The target was a bacterial YlxR domain-containing protein, possibly a single domain of it. The site was a mostly helical surface with an adjoining loop and strand, and the binder was a nanobody.

Target sequence: MALPNWYRRCIGCGEGRDKRKMLRIVKNKGQAPELDLQQKKPGRGAYVCPNSQCVMLARKKRGLERSFRCSVDDQIYEKLIQQVSAVENRKS

Starting nanobody: QVQLQESGGGLVQPGGSLRLSCAASGSTYPPDVMGWYRQDPGKGRELVALISSDGDTLYAGSVKGRFTISRDNAKNTVYLEMSSLKPEDTAVYYCNAFLFLGPFGFEFFWGQGTQVTVSS

Predicted complex (target, then binder):
Amino acid sequence: MALPNWYRRCIGCGEGRDKRKMLRIVKNKGQAPELDLQQKKPGRGAYVCPNSQCVMLARKKRGLERSFRCSVDDQIYEKLIQQVSAVENRKS
Amino acid sequence: QVQLQESGGGLVQPGGSLRLSCAASGSTYPPDVMGWYRQDPGKGRELVALISSDGDTLYAGSVKGRFTISRDNAKNTVYLEMSSLKPEDTAVYYCNAFLFLGPFGFEFFWGQGTQVTVSS
């Protein structure tokens, strides 16, 4: 019935999974959304699977805008793309 | 199951051009995202370019302006036009397909790779 507190849906693919396996973007009132690599920043969170396809789909669907209910600068999507590309490259 | 067949790799001089193709089979509809990764020996796979079924693209910074990705949804085929090739582009290029399975998941499929060698 109730989902565990650690489950979140990806704003790209819509799949629910462990938030600790996802990238978090945090939004606070009056501040631009920002990447939260440690998942420790206070604020409203949105989550995306750590792959370029899910980030591309999230950008196409305006997933951050939908989640935060505000306009979002494309720079945060570009930062997400750079972050997932670095992770993919390091994992072999 | 989706199968990916790459073609078009080879040996080329610096400044030259190649066109890679990848045909997907075994899918009842076009993959949601197709694209290319590449791998140097001893390193992980690096994103090169992606294209969605409605034509949105994403390029790695190292290839912007030199490579163009396109797709033909009727043929379930993705293409990579590579120009102004550099020795640093030498790698095995892997085709990738991403299929959205609805709200509960997705699958990745990979080709077996095609060698691109840019001689210095």
């Amino acid at each position: 019935m109730a989902l565990p507190n650690w489950y979140r849906r990806c704003i790209g693919c819509g799949e629910g999974r462990d938030k600790r396996k996802m990238l978090r973007i945090v939004k606070n009132k009056g501040q631009a959304p920002e990447l939260d690599l440690q998942q420790k920043k206070p604020g409203r969170g949105a989550y995306v699977c750590p792959n370029s396809q899910c980030v591309m789909l999230a950008r196409k669907k305006r997933g951050l805008e939908r989640s935060f209910r505000c306009s979002v600068d494309d720079q945060i999507y570009e930062k997400l793309i750079q972050q997932v590309s670095a992770v993919e490259n390091r994992k072999s | 199951q989706v199968q990916l067949q790459e073609s078009g790799g080879g040996l080329v001089q610096p400044g030259g051009s190649l066109r890679l193709s990848c045909a997907a089979s075994g899918s009842t509809y076009p993959p949601d995202v197709m694209g290319w990764y590449r791998q140097d020996p001893g390193k992980g796979r690096e994103l090169v370019a992606l294209i969605s079924s409605d034509g949105d693209t994403l390029y790695a910074g190292s290839v912007k302006g030199r490579f163009t990705i396109s797709r033909d949804n009727a043929k379930n085929t993705v293409y990579l036009e590579m120009s102004s090739l550099k020795p640093e582009d030498t790698a095995v290029y892997y085709c990738n397909a991403f299929l959205f399975l609805g709200p509960f998941g997705f699958e990745f499929f990979w080709g077996q790779g095609t060698q691109v060698t840019v001689s210095s």

All structures were computed, as was every verdict on whether an edit helped, hurt or preserved binding; nothing was measured. Each round edited the current lead, the best design so far. Numbering runs sequentially along each chain, without an antibody scheme.

## Round 1: positions 98 and 105

With histidine in place of Phe98 and asparagine in place of Gly105, both in CDR3, predicted affinity fell. Phe98 had rested against target Gln53, Cys54 and Leu57, a patch that may prefer a less polar ring. The variant had no reliable pose, however, and neither edit was isolated.

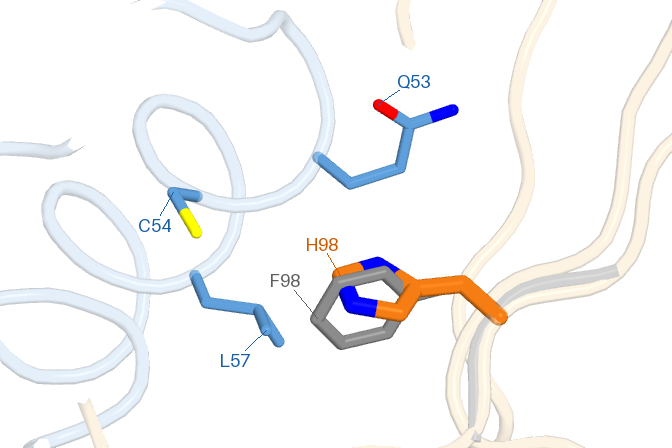
Histidine (orange) in place of Phe98 (gray), overlaid on the earlier pose by target Gln53, Cys54 and Leu57 (blue). Only one of the repeated predictions is pictured each time, with dashes for its possible hydrogen bonds; the text follows the consensus of the predictions, so the two can differ.

## Round 2: positions 56 and 57

Serine in place of Asp56 and aspartate in place of Thr57, in CDR2, underperformed in silico. Both original residues had only grazed the target near Met56, and the variant could not be placed confidently, leaving the loss unexplained.

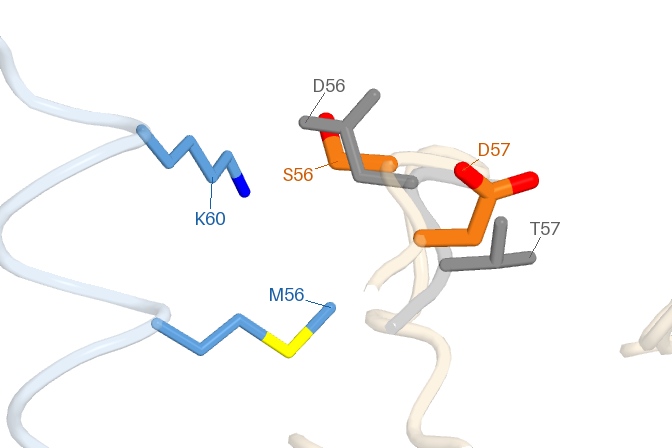
Serine and aspartate in place of Asp56 and Thr57, near target Met56 and Lys60.

## Round 3: positions 103 and 108

Asparagine in place of Pro103 and histidine in place of Phe108 weakened the modelled interaction. Phe108 had lain against target Asn51 and Gln53, while Pro103 hardly reached the target. Losing proline may have loosened CDR3, but no dependable pose emerged.

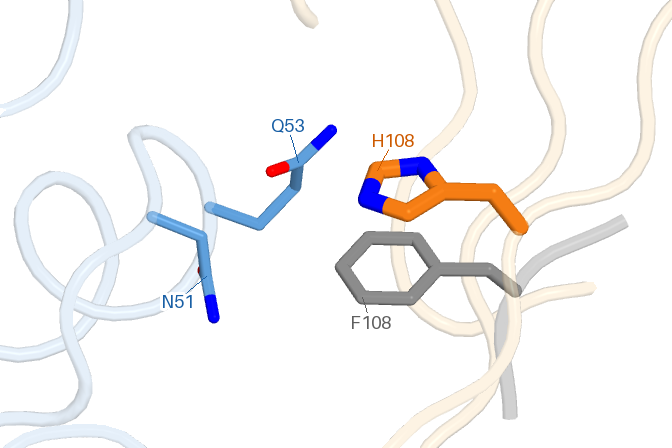
Histidine in place of Phe108, by target Asn51 and Gln53.

## Round 4: positions 104 and 106

Asparagine in place of Phe104 and leucine in place of Phe106 left predicted affinity about level and were not kept. Position 104 stayed peripheral. Leucine retained target Cys13 and exchanged Cys54 for Glu15, Arg17 and Cys49, suggesting that an aromatic ring was dispensable there.

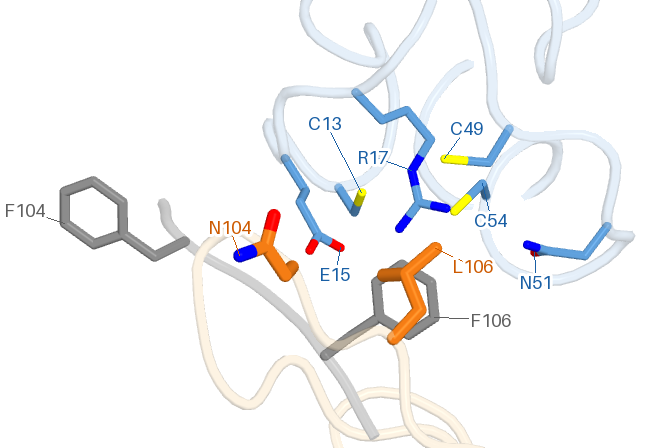
Asparagine and leucine in place of Phe104 and Phe106, near target Cys13, Glu15, Arg17 and Cys49.

## Round 5: positions 100 and 108

Valine in place of Phe100 and asparagine in place of Phe108 raised predicted affinity, and this became the current lead. Valine still covered target Cys13, asparagine only brushed target Gln53, and binder Val33 gained target Met56. Less CDR3 bulk may have improved the fit, though neither edit can be credited alone.

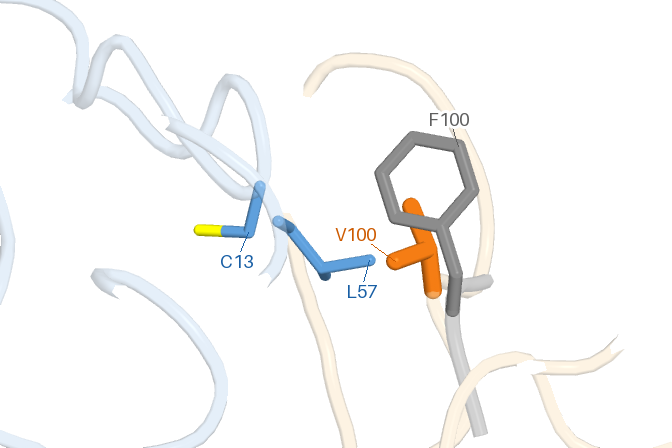
Valine in place of Phe100, by target Cys13 and Leu57.

## Round 6: positions 96 and 104

Methionine in place of Asn96 with arginine in place of Phe104 was inferior by the score. Methionine touched target Gln53 without asparagine's hydrogen bond, a plausible cost, while arginine scarcely reached target Glu15. Binder Tyr37 also lost its hold on target Glu88.

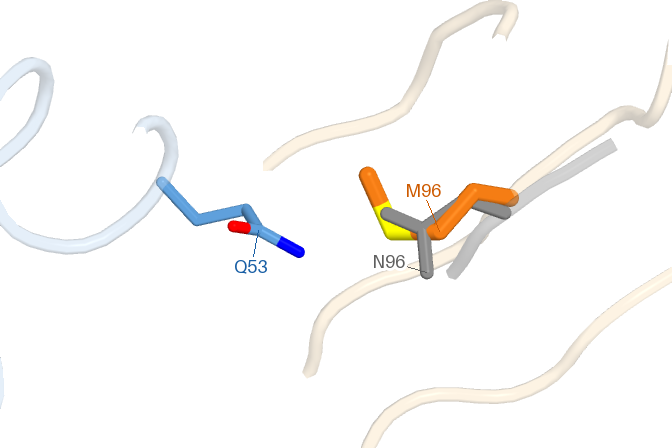
Methionine in place of Asn96, by target Gln53.

## Round 7: positions 104 and 105

With valine in place of Phe104 and glutamine in place of Gly105, predicted affinity fell sharply. Both originals had merely skimmed target Glu15, and no trustworthy pose remained. Perhaps the loop needed a backbone shape that glycine adopts easily.

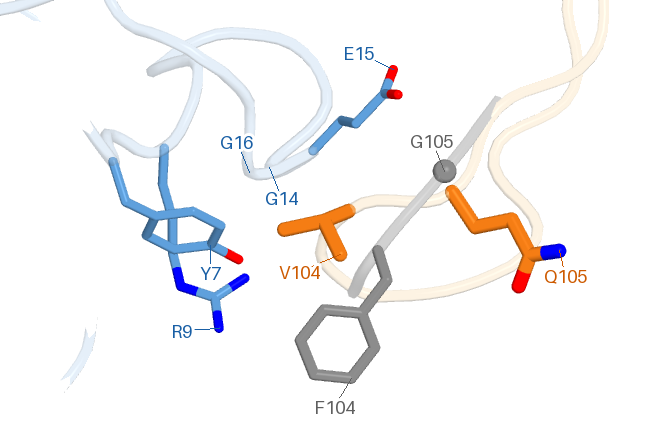
Valine and glutamine in place of Phe104 and Gly105, overlaid on the earlier pose near target Arg9, Gly14 and Glu15.

## Round 8: position 96

Proline in place of Asn96 made the modelled interaction much weaker. Proline cannot reproduce the amide's hydrogen bond to target Gln53 and may also have distorted the base of CDR3, although the pose was too uncertain to tell.

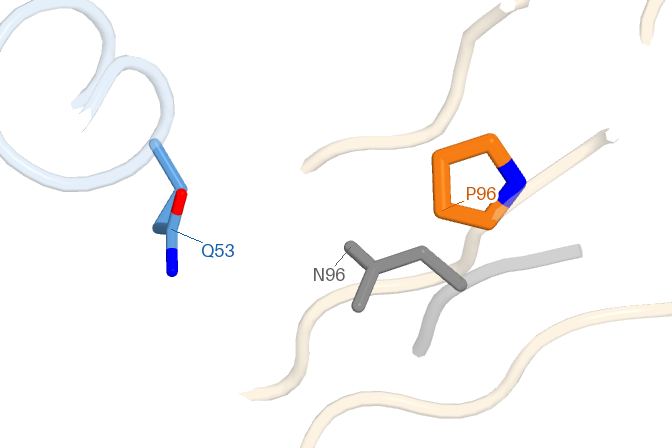
Proline in place of Asn96, by target Gln53.

## Round 9: positions 56 and 58

Isoleucine in place of Asp56 and tyrosine in place of Leu58 outperformed the current lead in silico and were carried forward. Isoleucine settled against target Met56, Arg59 and Lys60, whose long carbon chains suit a hydrophobic neighbour. Tyrosine kept leucine's contacts with target Met56 and Ile81, adding Glu78 and Gln82.

In the framework, Lys64 gained a salt bridge to target Glu78 and Leu47 met target Ser85, although Tyr37 lost target Glu88. Broader coverage of the helices probably explained the pair's gain.

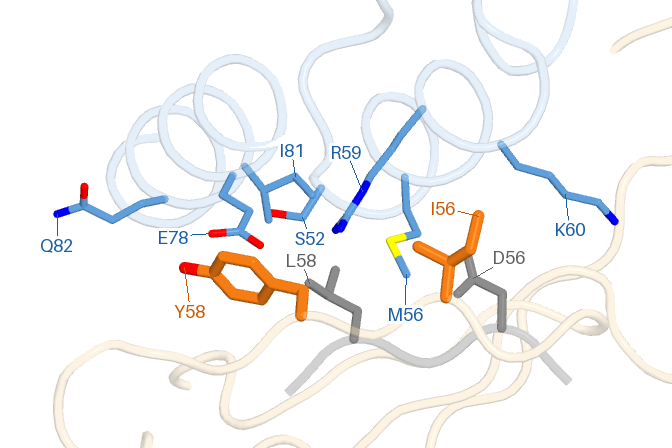
Isoleucine and tyrosine in place of Asp56 and Leu58, near target Met56, Arg59, Lys60, Glu78 and Ile81.

## Round 10: positions 54 and 98

Glycine in place of Asp54 and lysine in place of Phe98 were expected to reduce affinity greatly. Glycine lost contact with target Lys60. The pose shifted, with lysine leaving target Gln53, Cys54 and Leu57 to pair with Glu88. That salt bridge apparently could not repay the lost packing and binder Tyr37's broken hydrogen bond to Gln53.

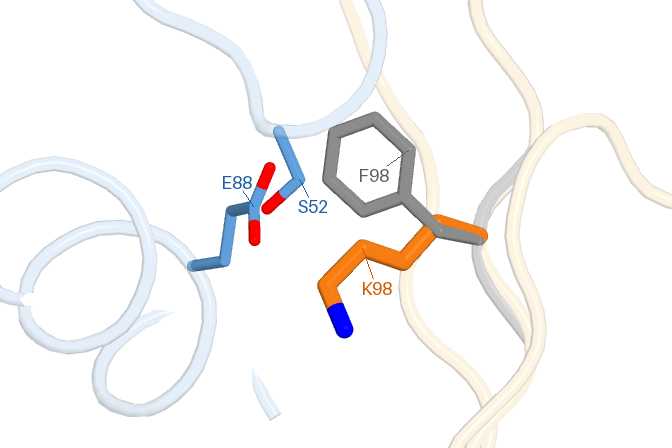
Lysine in place of Phe98, near target Ser52 and Glu88, with the old binder overlaid on the new pose.

## Round 11: positions 51 and 58

Leucine in place of Ile51 with aspartate in place of Tyr58 was far inferior by the score. Ile51 had made little contact, whereas Tyr58 had spanned two target helices. Aspartate would probably shed that packing and repel target Glu78, but no reliable pose confirmed this.

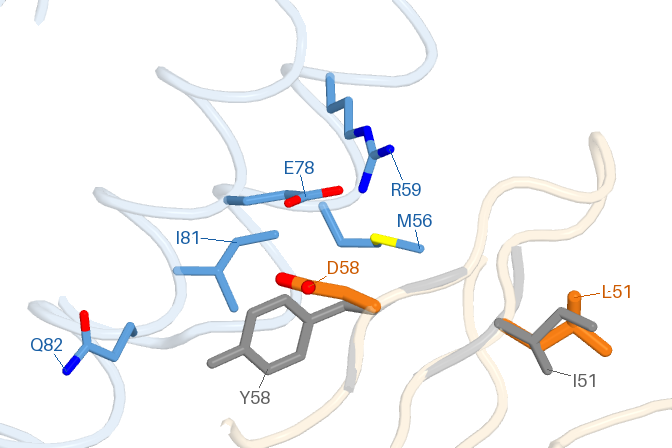
Leucine and aspartate in place of Ile51 and Tyr58, overlaid on the earlier pose near target Met56, Glu78 and Ile81.

## Round 12: position 58

Alanine in place of Tyr58 lowered predicted affinity. Of tyrosine's target partners, the methyl group kept only Ile81. This single edit suggested that reach across the helices mattered here.

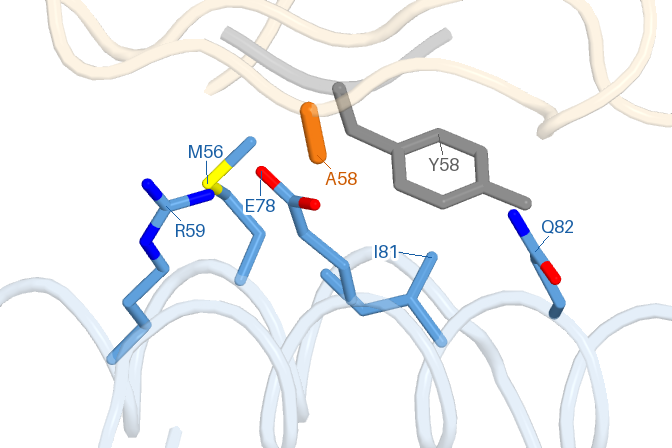
Alanine in place of Tyr58, near target Met56, Glu78, Ile81 and Gln82.

## Round 13: positions 53 and 106

Aspartate in place of Ser53 and proline in place of Phe106 strengthened the modelled interaction, and both joined the current lead. Serine's hydrogen bond to target Lys60 became a salt bridge. Proline lay against target Cys13 and Glu15, giving up Cys49 and Cys54, and binder Tyr37 regained its hydrogen bond to target Glu88. Charge pairing, a stiffer CDR3 or both may have helped.

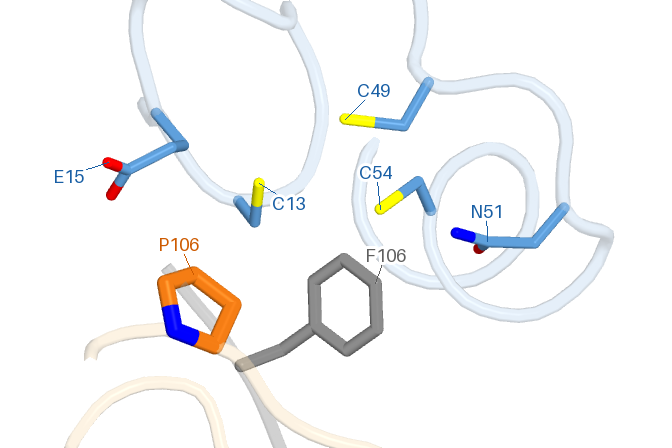
Proline in place of Phe106, near target Cys13, Glu15, Cys49 and Cys54.

## Round 14: position 33

Isoleucine in place of Val33, in CDR1, scored about the same and was dropped. Both residues touched target Gln53, Met56 and Leu57, so the extra carbon found no new partner.

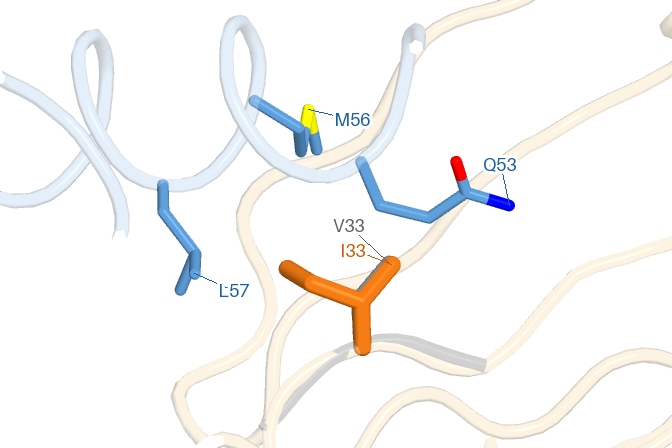
Isoleucine in place of Val33, by target Gln53, Met56 and Leu57.

## Round 15: positions 53 and 57

Glutamate in place of Asp53 and glycine in place of Thr57 underperformed badly in silico. Their respective links to the target survived: the salt bridge to Lys60 and a backbone hydrogen bond to Arg59. However, binder Ile56 lost target Arg59 and Lys60, and binder Lys64 lost target Glu78. A longer acid or a more flexible backbone may have unsettled CDR2.

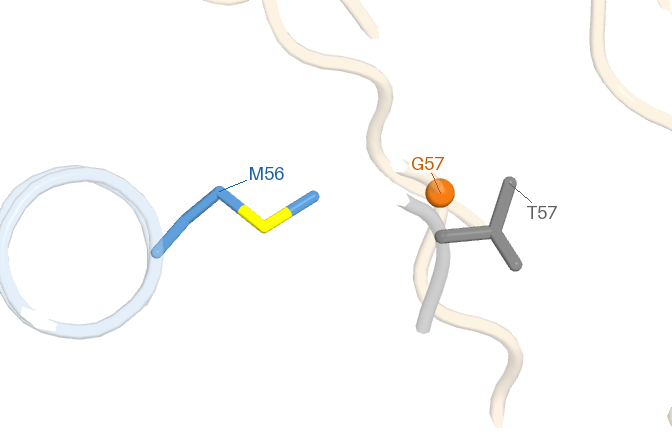
Glycine in place of Thr57, near target Met56.

## Round 16: position 58

Phenylalanine in place of Tyr58 roughly preserved predicted affinity, so tyrosine stayed. The ring contacted target Glu78, Ile81 and Gln82, implying that it mattered more than the hydroxyl.

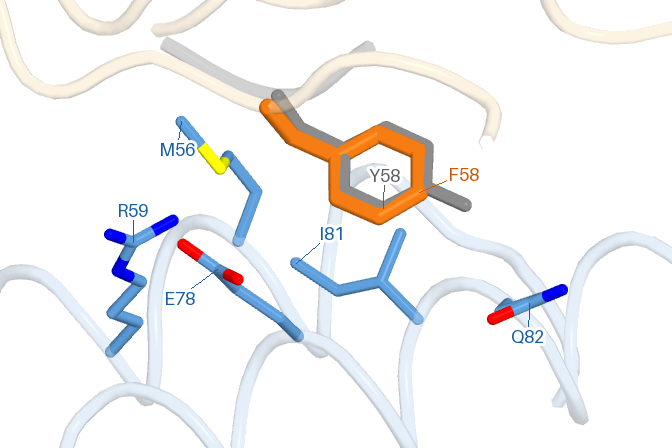
Phenylalanine in place of Tyr58, by target Glu78, Ile81 and Gln82.

## Round 17: position 32

Asparagine in place of Asp32 made little difference in silico and was not adopted. Either residue only grazed target Leu57, so this CDR1 charge seemed unimportant.

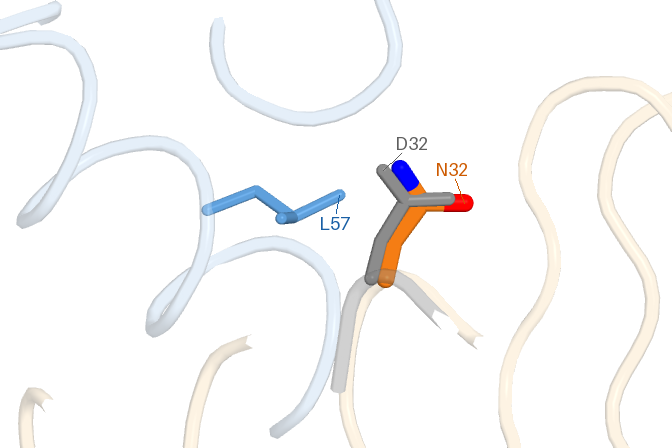
Asparagine in place of Asp32, near target Leu57.

## Round 18: positions 98 and 106

Tyrosine in place of Phe98 and alanine in place of Pro106 roughly matched the current lead's score without replacing it. Tyrosine kept target Gln53, Cys54 and Leu57 and hydrogen-bonded to Asn51, while alanine withdrew from target Cys13 and Glu15. These and other gains and losses may have cancelled.

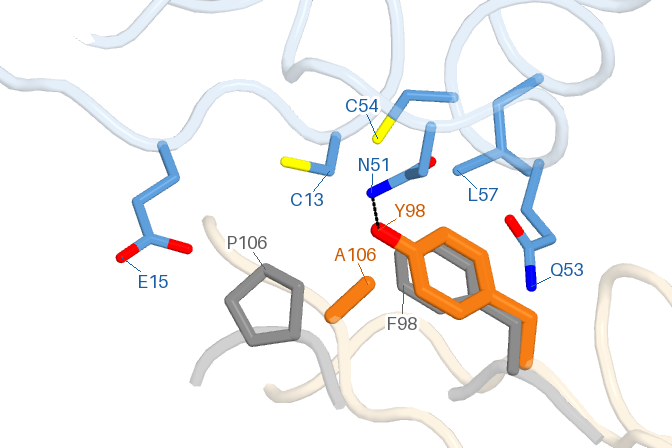
Tyrosine and alanine in place of Phe98 and Pro106, near target Cys13, Glu15, Asn51 and Gln53.

## Round 19: position 52

With threonine in place of Ser52, predicted affinity rose, and the edit was kept. Serine had hardly reached target Met56, whereas threonine nestled against both Met56 and Lys60. Its added methyl probably filled a small gap, outweighing the loss of binder Tyr37's hydrogen bond to target Glu88.

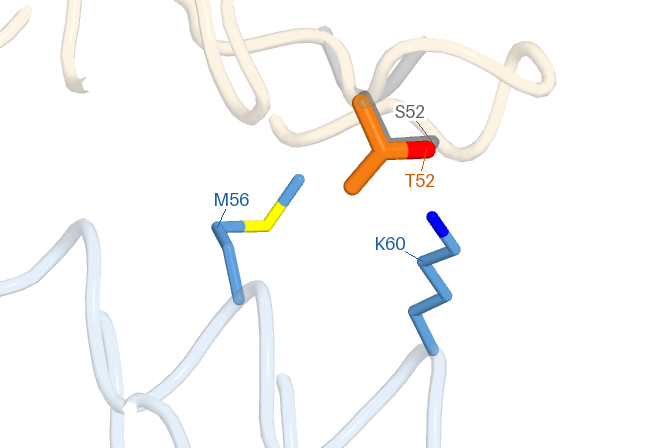
Threonine in place of Ser52, by target Met56 and Lys60.

## What the target wants from a binder

The round 19 design was the best overall, far superior to the start by the score, with a confidently predicted interface. It carried Thr52, Asp53, Ile56, Tyr58, Val100, Pro106 and Asn108.

Final nanobody: QVQLQESGGGLVQPGGSLRLSCAASGSTYPPDVMGWYRQDPGKGRELVALITDDGITYYAGSVKGRFTISRDNAKNTVYLEMSSLKPEDTAVYYCNAFLVLGPFGPENFWGQGTQVTVSS

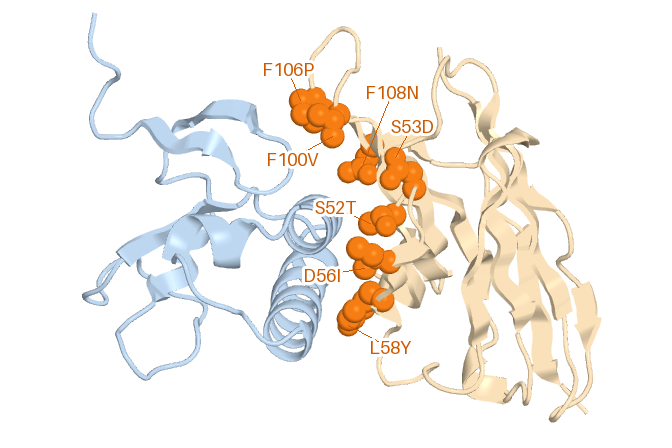
The final complex, with the target pale blue, the binder pale orange and changed side chains as orange spheres.

The predictions favored a CDR2 fitted closely to the target's helices: threonine at 52 and hydrophobic isoleucine at 56 around target Met56, Arg59 and Lys60, aspartate at 53 facing Lys60, and an aromatic ring at 58 over target Ile81. Framework Lys64 supplied a complementary charge for target Glu78.

They also favored hydrogen bonds from binder Tyr37 and Asn96 to target Gln53, and phenylalanine or tyrosine at 98 against target Cys54 and Leu57. Compact nonpolar residues sufficed at 100 and 106, beside target Cys13.

They argued against small or acidic residues at 58 and against replacing Asn96 with methionine or proline. Less certainly, because these edits came in pairs, they disfavored histidine or lysine at 98 and the loss of Thr57 or Gly105.